Q: An arginine on a target loop, met by a tyrosine, an asparagine and an aspartate from a nanobody, marks this site. The target is the bacterial molybdopterin synthase sulfur carrier subunit: MKIELLLFASLKEKVGKSQVVVETNEHCTVQSLLDALFIQHPATNPFAKSIVVSVNREFADRGQVIQANDEVAIFPPVSGG

The starting nanobody is: QVQLVESGGGLVRPGGSLRLSCAASGSIYIPDIMGWYRQAPGKQRELVARIFDDGVPRYADSVKGRFTISRDNAKNAVYLQMNSLKPEDTAVYYCNALLFLGILLDYWGQGTQVTVSS

Co-folded model of the target and the binder:
């Protein structure tokens, strides 16, 4: 399954793209998606412990299950402005 | 404080065209994403098109090739050119702007009716 992640702020700047595609298993959680992201897009690694994720415009915990049509976005830590 | 003002909806015959416009007033920040969603009676609101601040667009499959999204960052405005309109495009179209300023700010317009009918 391929998931398009929307990148914001310093994540977008460091990766140099507004979006990336991550390949993952059909039974994907936010955490397993992030694990795959860090492997497939290593430029995201400096943010690994502090990435904030939204699913369908709502911030999500790492155990949340992701559906194929979900809009998934990732953000840097909120304290950096 | 940010207000989205939509215009350009209306009634049109199948095969016709409409151009939707939306401007974000009250903000000095350029939205990260602007876009259009639509909701037909009895259906869930769905993405029609969105466009990033760098101009990269994305379209729903059902409108690809018929609709064109564009934006003017100087005016904080987004436009949707809708060509080859079909009855199934009938819906309320909502302007959306998404900003990340340490928190996620998600703004919606009031909606504009688009009706495609013979």
């Amino acid at each position: 399954m391929k998931i398009e992640l929307l990148l914001f702020a310093s994540l977008k700047e460091k990766v140099g793209k507004s979006q990336v595609v991550v390949e993952t298993n059909e039974h994907c959680t936010v955490q397993s998606l992030l694990d795959a992201l860090f492997i497939q897009h290593p430029a995201t690694n400096p943010f690994a412990k502090s990435i904030v994720v939204s699913v369908n415009r709502e911030f999500a915990d790492r155990g949340q299950v992701i559906q194929a049509n979900d809009e998934v976005a990732i953000f840097p830590p909120v304290s950096g402005g | 404080q940010v207000q989205l003002v939509e215009s350009g909806g209306g009634l049109v015959r199948p095969g016709g065209s409409l151009r939707l416009s939306c401007a974000a007033s009250g903000s000095i920040y350029i939205p990260d994403i602007m876009g259009w969603y639509r909701q037909a009676p009895g259906k869930q609101r769905e993405l029609v098109a969105r466009i990033f601040d760098d101009g990269v667009p994305r379209y729903a499959d059902s409108v690809k090739g018929r609709f064109t999204i564009s934006r003017d960052n100087a005016k904080n405005a987004v436009y949707l050119q809708m060509n080859s309109l079909k009855p199934e495009d009938t819906a309320v179209y909502y302007c959306n702007a998404l900003l990340f300023l340490g928190i996620l700010l998600d703004y919606w317009g009031q909606g504009t009716q688009v009706t495609v009918s013979s």

How do they fit together?

A: Every structure and effect on binding here is a prediction, presumably a reasonable guess, and none is measured. Numbering is sequential along each chain, not by an antibody scheme. The arginine is target Arg57, held by nanobody Tyr37, Asn96 and Asp106. CDR1 and CDR3 cover target Phe8, while CDR2 lies against target Glu4, Leu6, Ser18 and Gln19. Each trial mutates the template, the best nanobody so far.

Q: What happens with lysine in place of both Arg50 and Arg58?

A: Predicted binding is about the same, so the template stays. Lys50 keeps the salt bridge to target Glu71 but gives up target Glu4 and Leu6. Lys58 still pairs with Glu4. Retaining the positive charges may be enough.

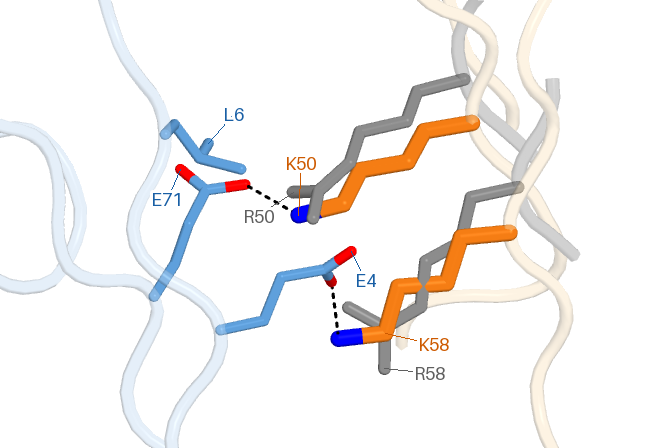
Lysines at nanobody positions 50 and 58 near target Glu4, Leu6 and Glu71, with old side chains gray, new ones orange and target residues blue. Only one of the repeated predictions is pictured each time, with dashes for its possible hydrogen bonds; the text follows the consensus of the predictions, so the two can differ.

Q: And aspartate in place of Asn96, with leucine in place of Phe100?

A: The pair is computed to be unfavorable. In the template, Asn96 hydrogen-bonds to target Arg57, and Phe100 rests on target Phe8, Ala9, Phe75 and Pro76. Leucine may cover that greasy patch less well, but the variant has no reliable placement to check.

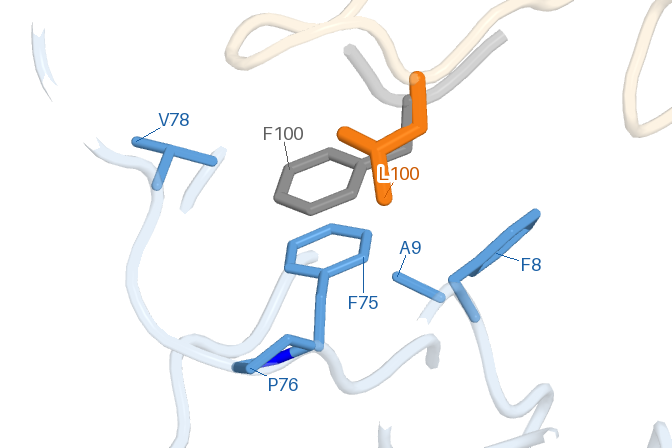
Leucine in place of Phe100, with target Phe8, Ala9, Phe75, Pro76 and Val78.

Q: What about asparagine in place of Phe52 and lysine in place of Leu98?

A: This variant is predicted to bind worse, and its position is uncertain. Phe52 lies on target Leu6, Ser18 and Gln19, and Leu98 on target Phe8 and Arg57. Both mutations trade nonpolar packing for polar groups, and lysine could repel the arginine.

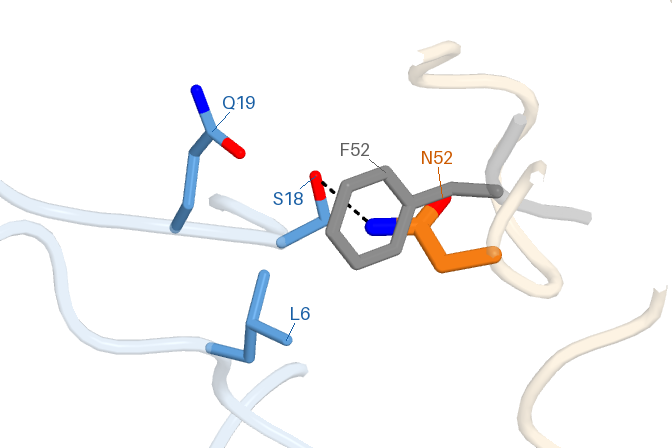
Asparagine in place of Phe52, with target Leu6, Ser18 and Gln19.

Q: Suppose those positions take tyrosine in place of Phe52 and threonine in place of Leu98?

A: A weaker binder is expected, with no dependable arrangement. Tyrosine adds a hydroxyl to the ring beside target Leu6, while threonine offers less surface to target Phe8. Either could be responsible.

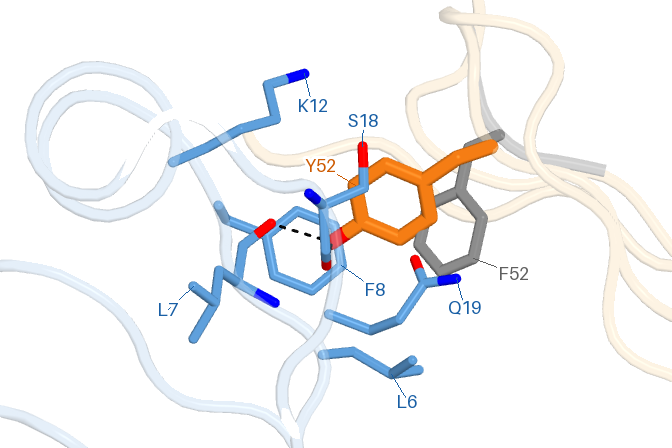
Tyrosine in place of Phe52, with target residues including Leu6, Ser18 and Gln19.

Q: How about tryptophan in place of Ile33 and tyrosine in place of Asp53?

A: That makes a poorer predicted binder, which cannot be placed with confidence. Tryptophan may be too bulky where Ile33 meets target Phe8, and tyrosine lacks the charge that pairs Asp53 with target Lys12.

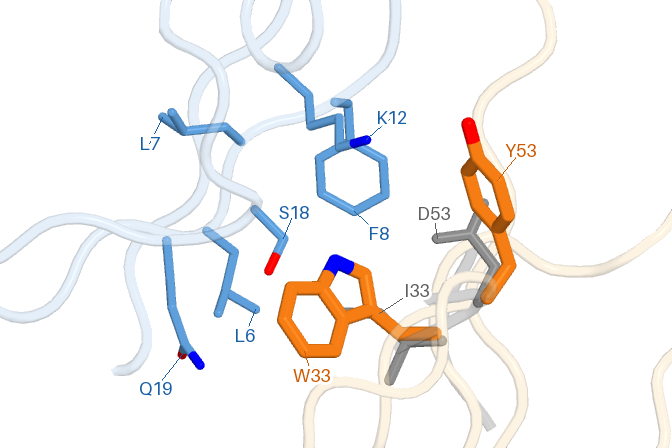
Tryptophan in place of Ile33 and tyrosine in place of Asp53, with target residues including Phe8 and Lys12.

Q: What comes of leucine in place of Phe52 and isoleucine in place of Val56?

A: The modelled interface improves, and this becomes the template. Leu52 keeps packing on target Leu6 and Ser18, while Ile56 grazes target Ser18 and Gln19, which valine does not steadily reach. Nanobody Arg50 gains a hydrogen bond to Gln19 but loses Leu6 and target Glu71, and nanobody Asp32 parts from target Lys12. The two aliphatic side chains may fit this surface better, though their contributions cannot be separated.

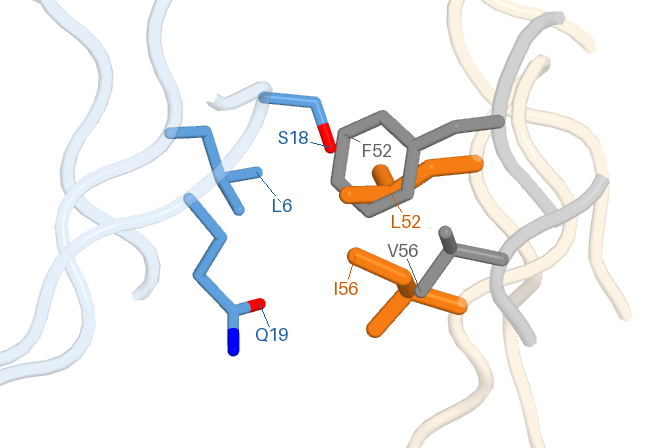
Leucine in place of Phe52 and isoleucine in place of Val56, with target Leu6, Ser18 and Gln19.

Q: And serine in place of Asp54, with valine in place of Gly102?

A: Binding is predicted to be worse, with no settled geometry. Asp54 hydrogen-bonds to target Ser18, which the shorter serine might miss. Gly102 only brushes target Val78, but valine could restrict the CDR3 backbone.

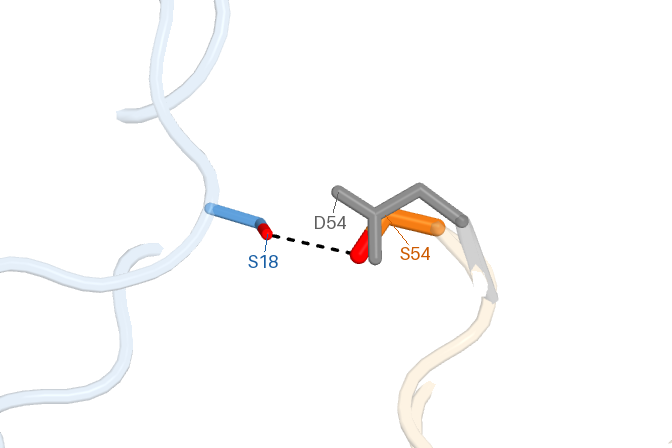
Serine in place of Asp54, with target Ser18.

Q: What about glutamate in place of Asp32 and serine in place of Leu104?

A: The mutations are computed to be unfavorable. Glu32 still lies on target Phe8, but Ser104 abandons target Phe59 and Phe75 and just skims target Arg57. Nanobody Phe100 also leaves Phe75, while nanobody Leu101 settles against target Phe8, Ser54 and Phe75. This rearrangement apparently fails to replace the lost packing.

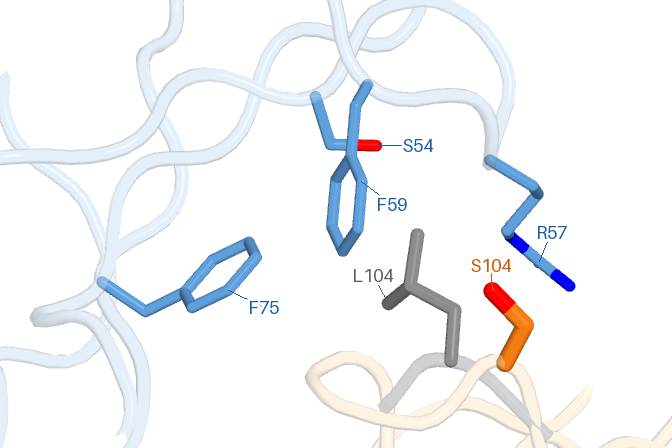
Serine in place of Leu104, with target Ser54, Arg57, Phe59 and Phe75.

Q: How does tyrosine in place of Leu52 fare alongside proline in place of Leu104?

A: The modelled interface deteriorates sharply, leaving no trustworthy placement. Tyrosine may crowd target Leu6 and Ser18. Proline cannot match leucine's reach toward target Phe59 and Phe75, and could distort CDR3.

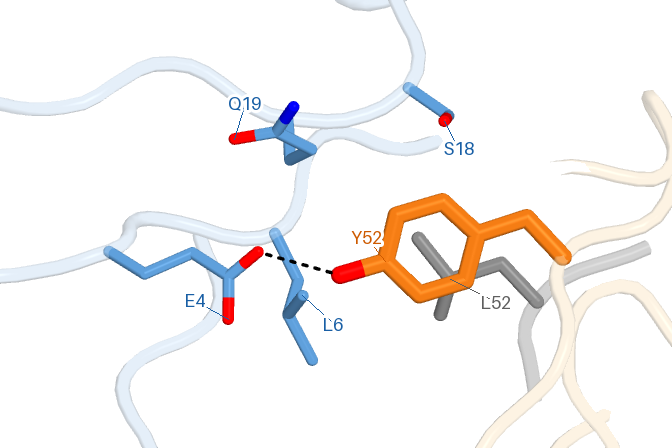
Tyrosine in place of Leu52, with target Glu4, Leu6, Ser18 and Gln19.

Q: And phenylalanine in place of Asn96, with alanine in place of Phe100?

A: A much weaker binder is expected, its position unresolved. Phenylalanine cannot make the asparagine's hydrogen bond to target Arg57, and alanine removes the ring that sits against target Phe75.

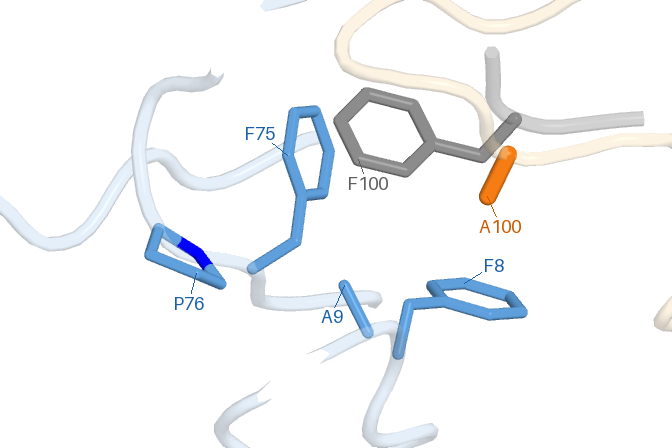
Alanine in place of Phe100, with target Phe8, Ala9, Phe75 and Pro76.

Q: What happens with tryptophan in place of Arg50 and aspartate in place of Asn96?

A: This is a far poorer predicted binder, with no reliable new contacts. Arg50 pairs with target Glu4 and hydrogen-bonds to target Gln19, and tryptophan brings bulk without charge. Aspartate looks suited to target Arg57, yet neither trial containing it supports that idea.

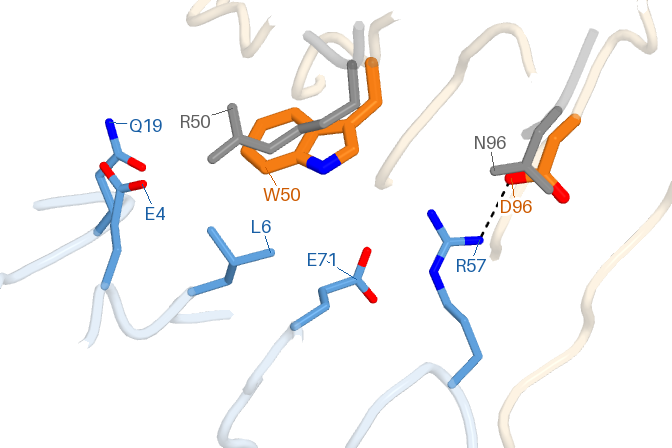
Tryptophan in place of Arg50 and aspartate in place of Asn96, with target Glu4, Leu6, Gln19, Arg57 and Glu71.

Q: What about glutamate in place of Ile28 and valine in place of Ile33?

A: The variant is predicted to bind better and becomes the template. Position 28 has no steady target contact either way. Where isoleucine packs on target Phe8, Val33 only lightly touches Phe8 and target Leu6 and Arg57. Nanobody Asp32 regains its salt bridge to target Lys12, and nanobody Asp53 and Asp54 gain hydrogen bonds to target Ser18, the latter to its backbone. Perhaps the smaller valine lets these loops settle closer.

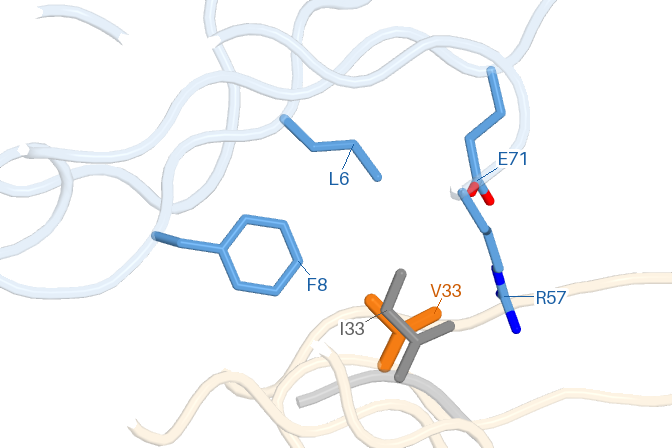
Valine in place of Ile33, with target Leu6, Phe8, Arg57 and Glu71.

Q: And leucine in place of Pro31, with threonine in place of Pro57?

A: A stronger binder is expected, so both mutations enter the template. Neither position steadily touches the target, before or after. Nanobody Val33 now packs on target Phe8, and nanobody Arg50 trades target Gln19 for Leu6 and Glu71. Nanobody Leu98 loses Phe8, and Leu104 loses target Phe59. Removing prolines may let the loops adjust, but the contacts give no clear explanation.

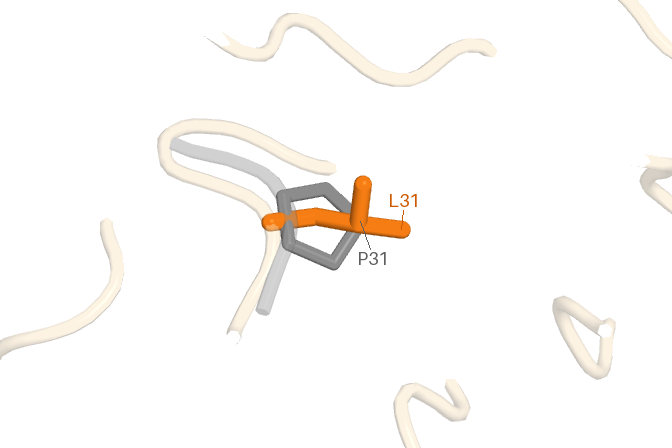
Leucine in place of Pro31, with no target residue close enough to be drawn.

Q: What follows from leucine in place of Ile103 and glutamate in place of Leu104?

A: The pair is computed to be strongly unfavorable. Position 103 stays out of steady contact. Glu104 hydrogen-bonds to target Ser54 but surrenders leucine's packing on target Phe8 and Phe75. Nanobody Phe100 loses target Pro76, while nanobody Arg50 regains target Gln19. A charge beside aromatic rings probably costs more than the hydrogen bonds return.

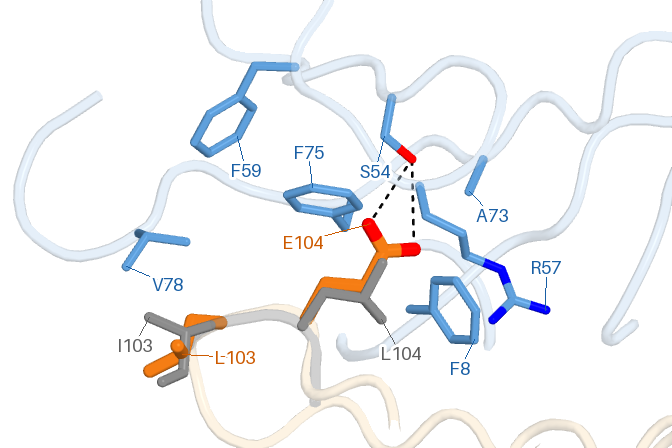
Leucine in place of Ile103 and glutamate in place of Leu104, with target residues including Phe8, Ser54 and Phe75.

Q: How about asparagine in place of Asp54 and phenylalanine in place of Leu104?

A: Predicted binding is far worse, and the placement is uncertain. Asp54 hydrogen-bonds to the side chain and backbone of target Ser18, which a neutral amide may hold less well. Phenylalanine stays hydrophobic, but may be the wrong shape beside target Phe8 and Phe75.

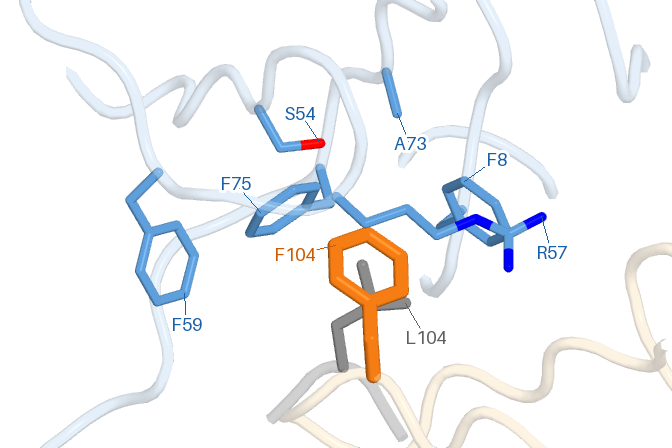
Phenylalanine in place of Leu104, with target residues including Phe8, Phe59 and Phe75.

Q: And glutamine in place of both Arg50 and Ile56?

A: The modelled interface deteriorates. Gln50 hydrogen-bonds to target Glu71, replacing salt bridges to Glu71 and target Glu4 and packing on target Leu6. Gln56 swaps packing on target Gln19 for a hydrogen bond to its backbone. Nanobody Tyr37 gains Glu71 and nanobody Arg58 gains Leu6 and Gln19, but nanobody Asp54 loses a hydrogen bond to target Ser18. The missing positive charge is a plausible cause.

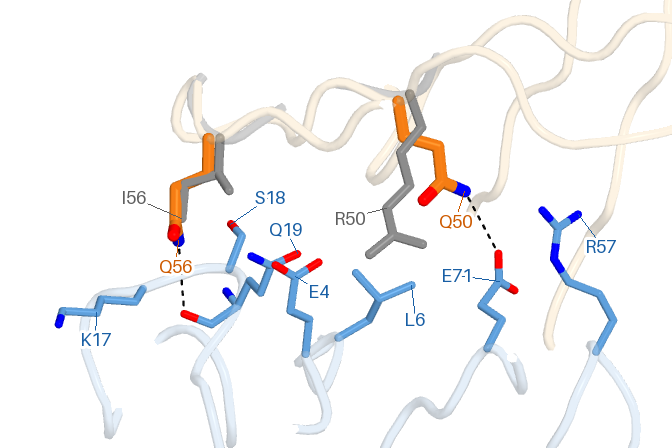
Glutamines at nanobody positions 50 and 56, with target residues including Glu4, Gln19 and Glu71.

Q: What about glutamate in place of Asp53 and isoleucine in place of Leu98?

A: The result is a poorer predicted binder. Glu53 keeps the salt bridge to target Lys12 but drops the hydrogen bond to target Ser18. Ile98 keeps target Arg57 and adds target Phe8, while nanobody Leu104 loses Phe8. Side-chain length and branching seem to matter even when the chemistry is preserved.

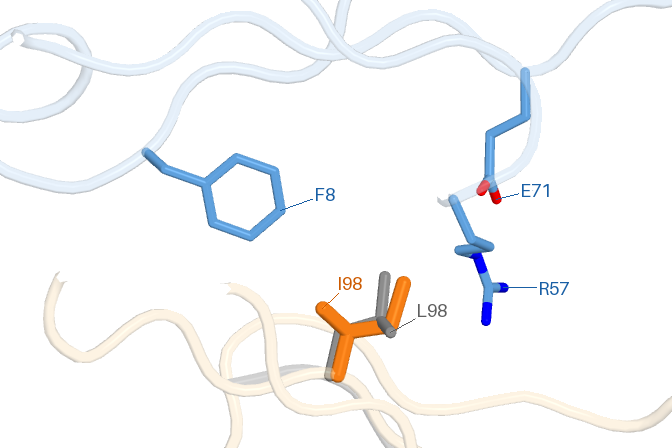
Isoleucine in place of Leu98, with target Phe8, Arg57 and Glu71.

Q: And tyrosine in place of Leu52, with isoleucine in place of Phe100?

A: This variant is expected to be much weaker, with no credible arrangement. Tyrosine may fit poorly against target Leu6, Ser18 and Gln19, and isoleucine may not span target Phe8, Ala9, Phe75 and Pro76 as the ring does.

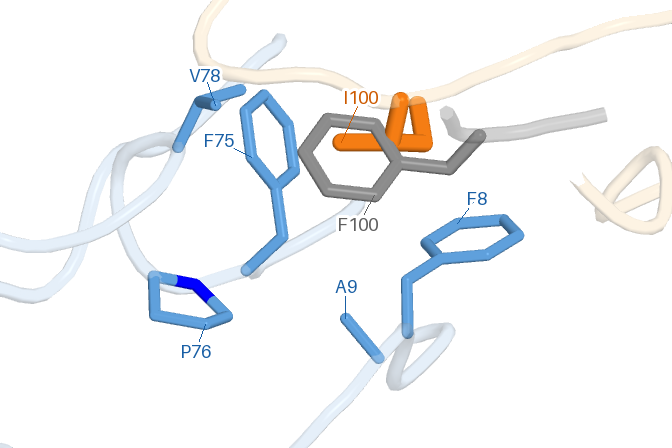
Isoleucine in place of Phe100, with target Phe8, Ala9, Phe75, Pro76 and Val78.

Q: Which design is best overall?

A: The template carrying Glu28, Leu31, Val33, Leu52, Ile56 and Thr57. It is predicted to bind far better than the start, with moderate confidence in its interface. Its sequence is: QVQLVESGGGLVRPGGSLRLSCAASGSEYILDVMGWYRQAPGKQRELVARILDDGITRYADSVKGRFTISRDNAKNAVYLQMNSLKPEDTAVYYCNALLFLGILLDYWGQGTQVTVSS

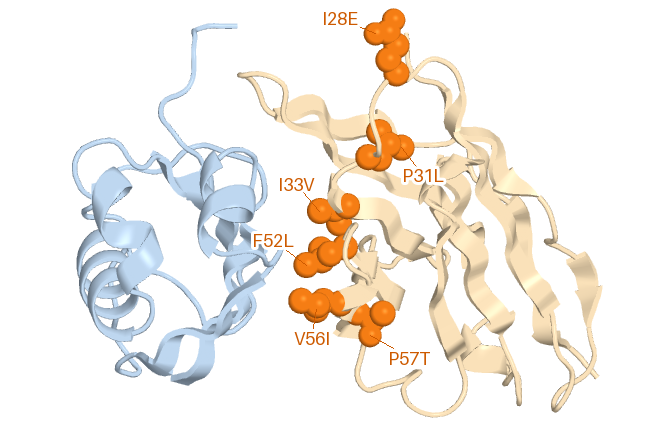
The final complex, with the target pale blue, the nanobody pale orange and side chains that differ from the start as orange spheres.

Q: What does this target want from a binder?

A: The predictions favor hydrophobic cover for target Phe8 and Phe75, supplied by nanobody Val33, Phe100 and Leu104, with Leu98 against target Arg57. Nanobody Leu52 and Ile56 suit the surface around target Leu6, Ser18 and Gln19.

Around that packing, they favor matched polar partners. Nanobody positions 50 and 58 supply positive charge for target Glu4 and Glu71, with lysine tolerated in the starting design. Nanobody Asp32 and Asp53 meet target Lys12, and nanobody Asp53 and Asp54 hold target Ser18. Nanobody Tyr37, Asn96 and Asp106 surround target Arg57.

They disfavor variants with tyrosine at nanobody position 52, tryptophan at 33, a neutral residue at 50, a smaller side chain at 100, or any tested replacement for Asn96 or Leu104. Since every trial pairs two mutations, these preferences for individual positions remain inferences.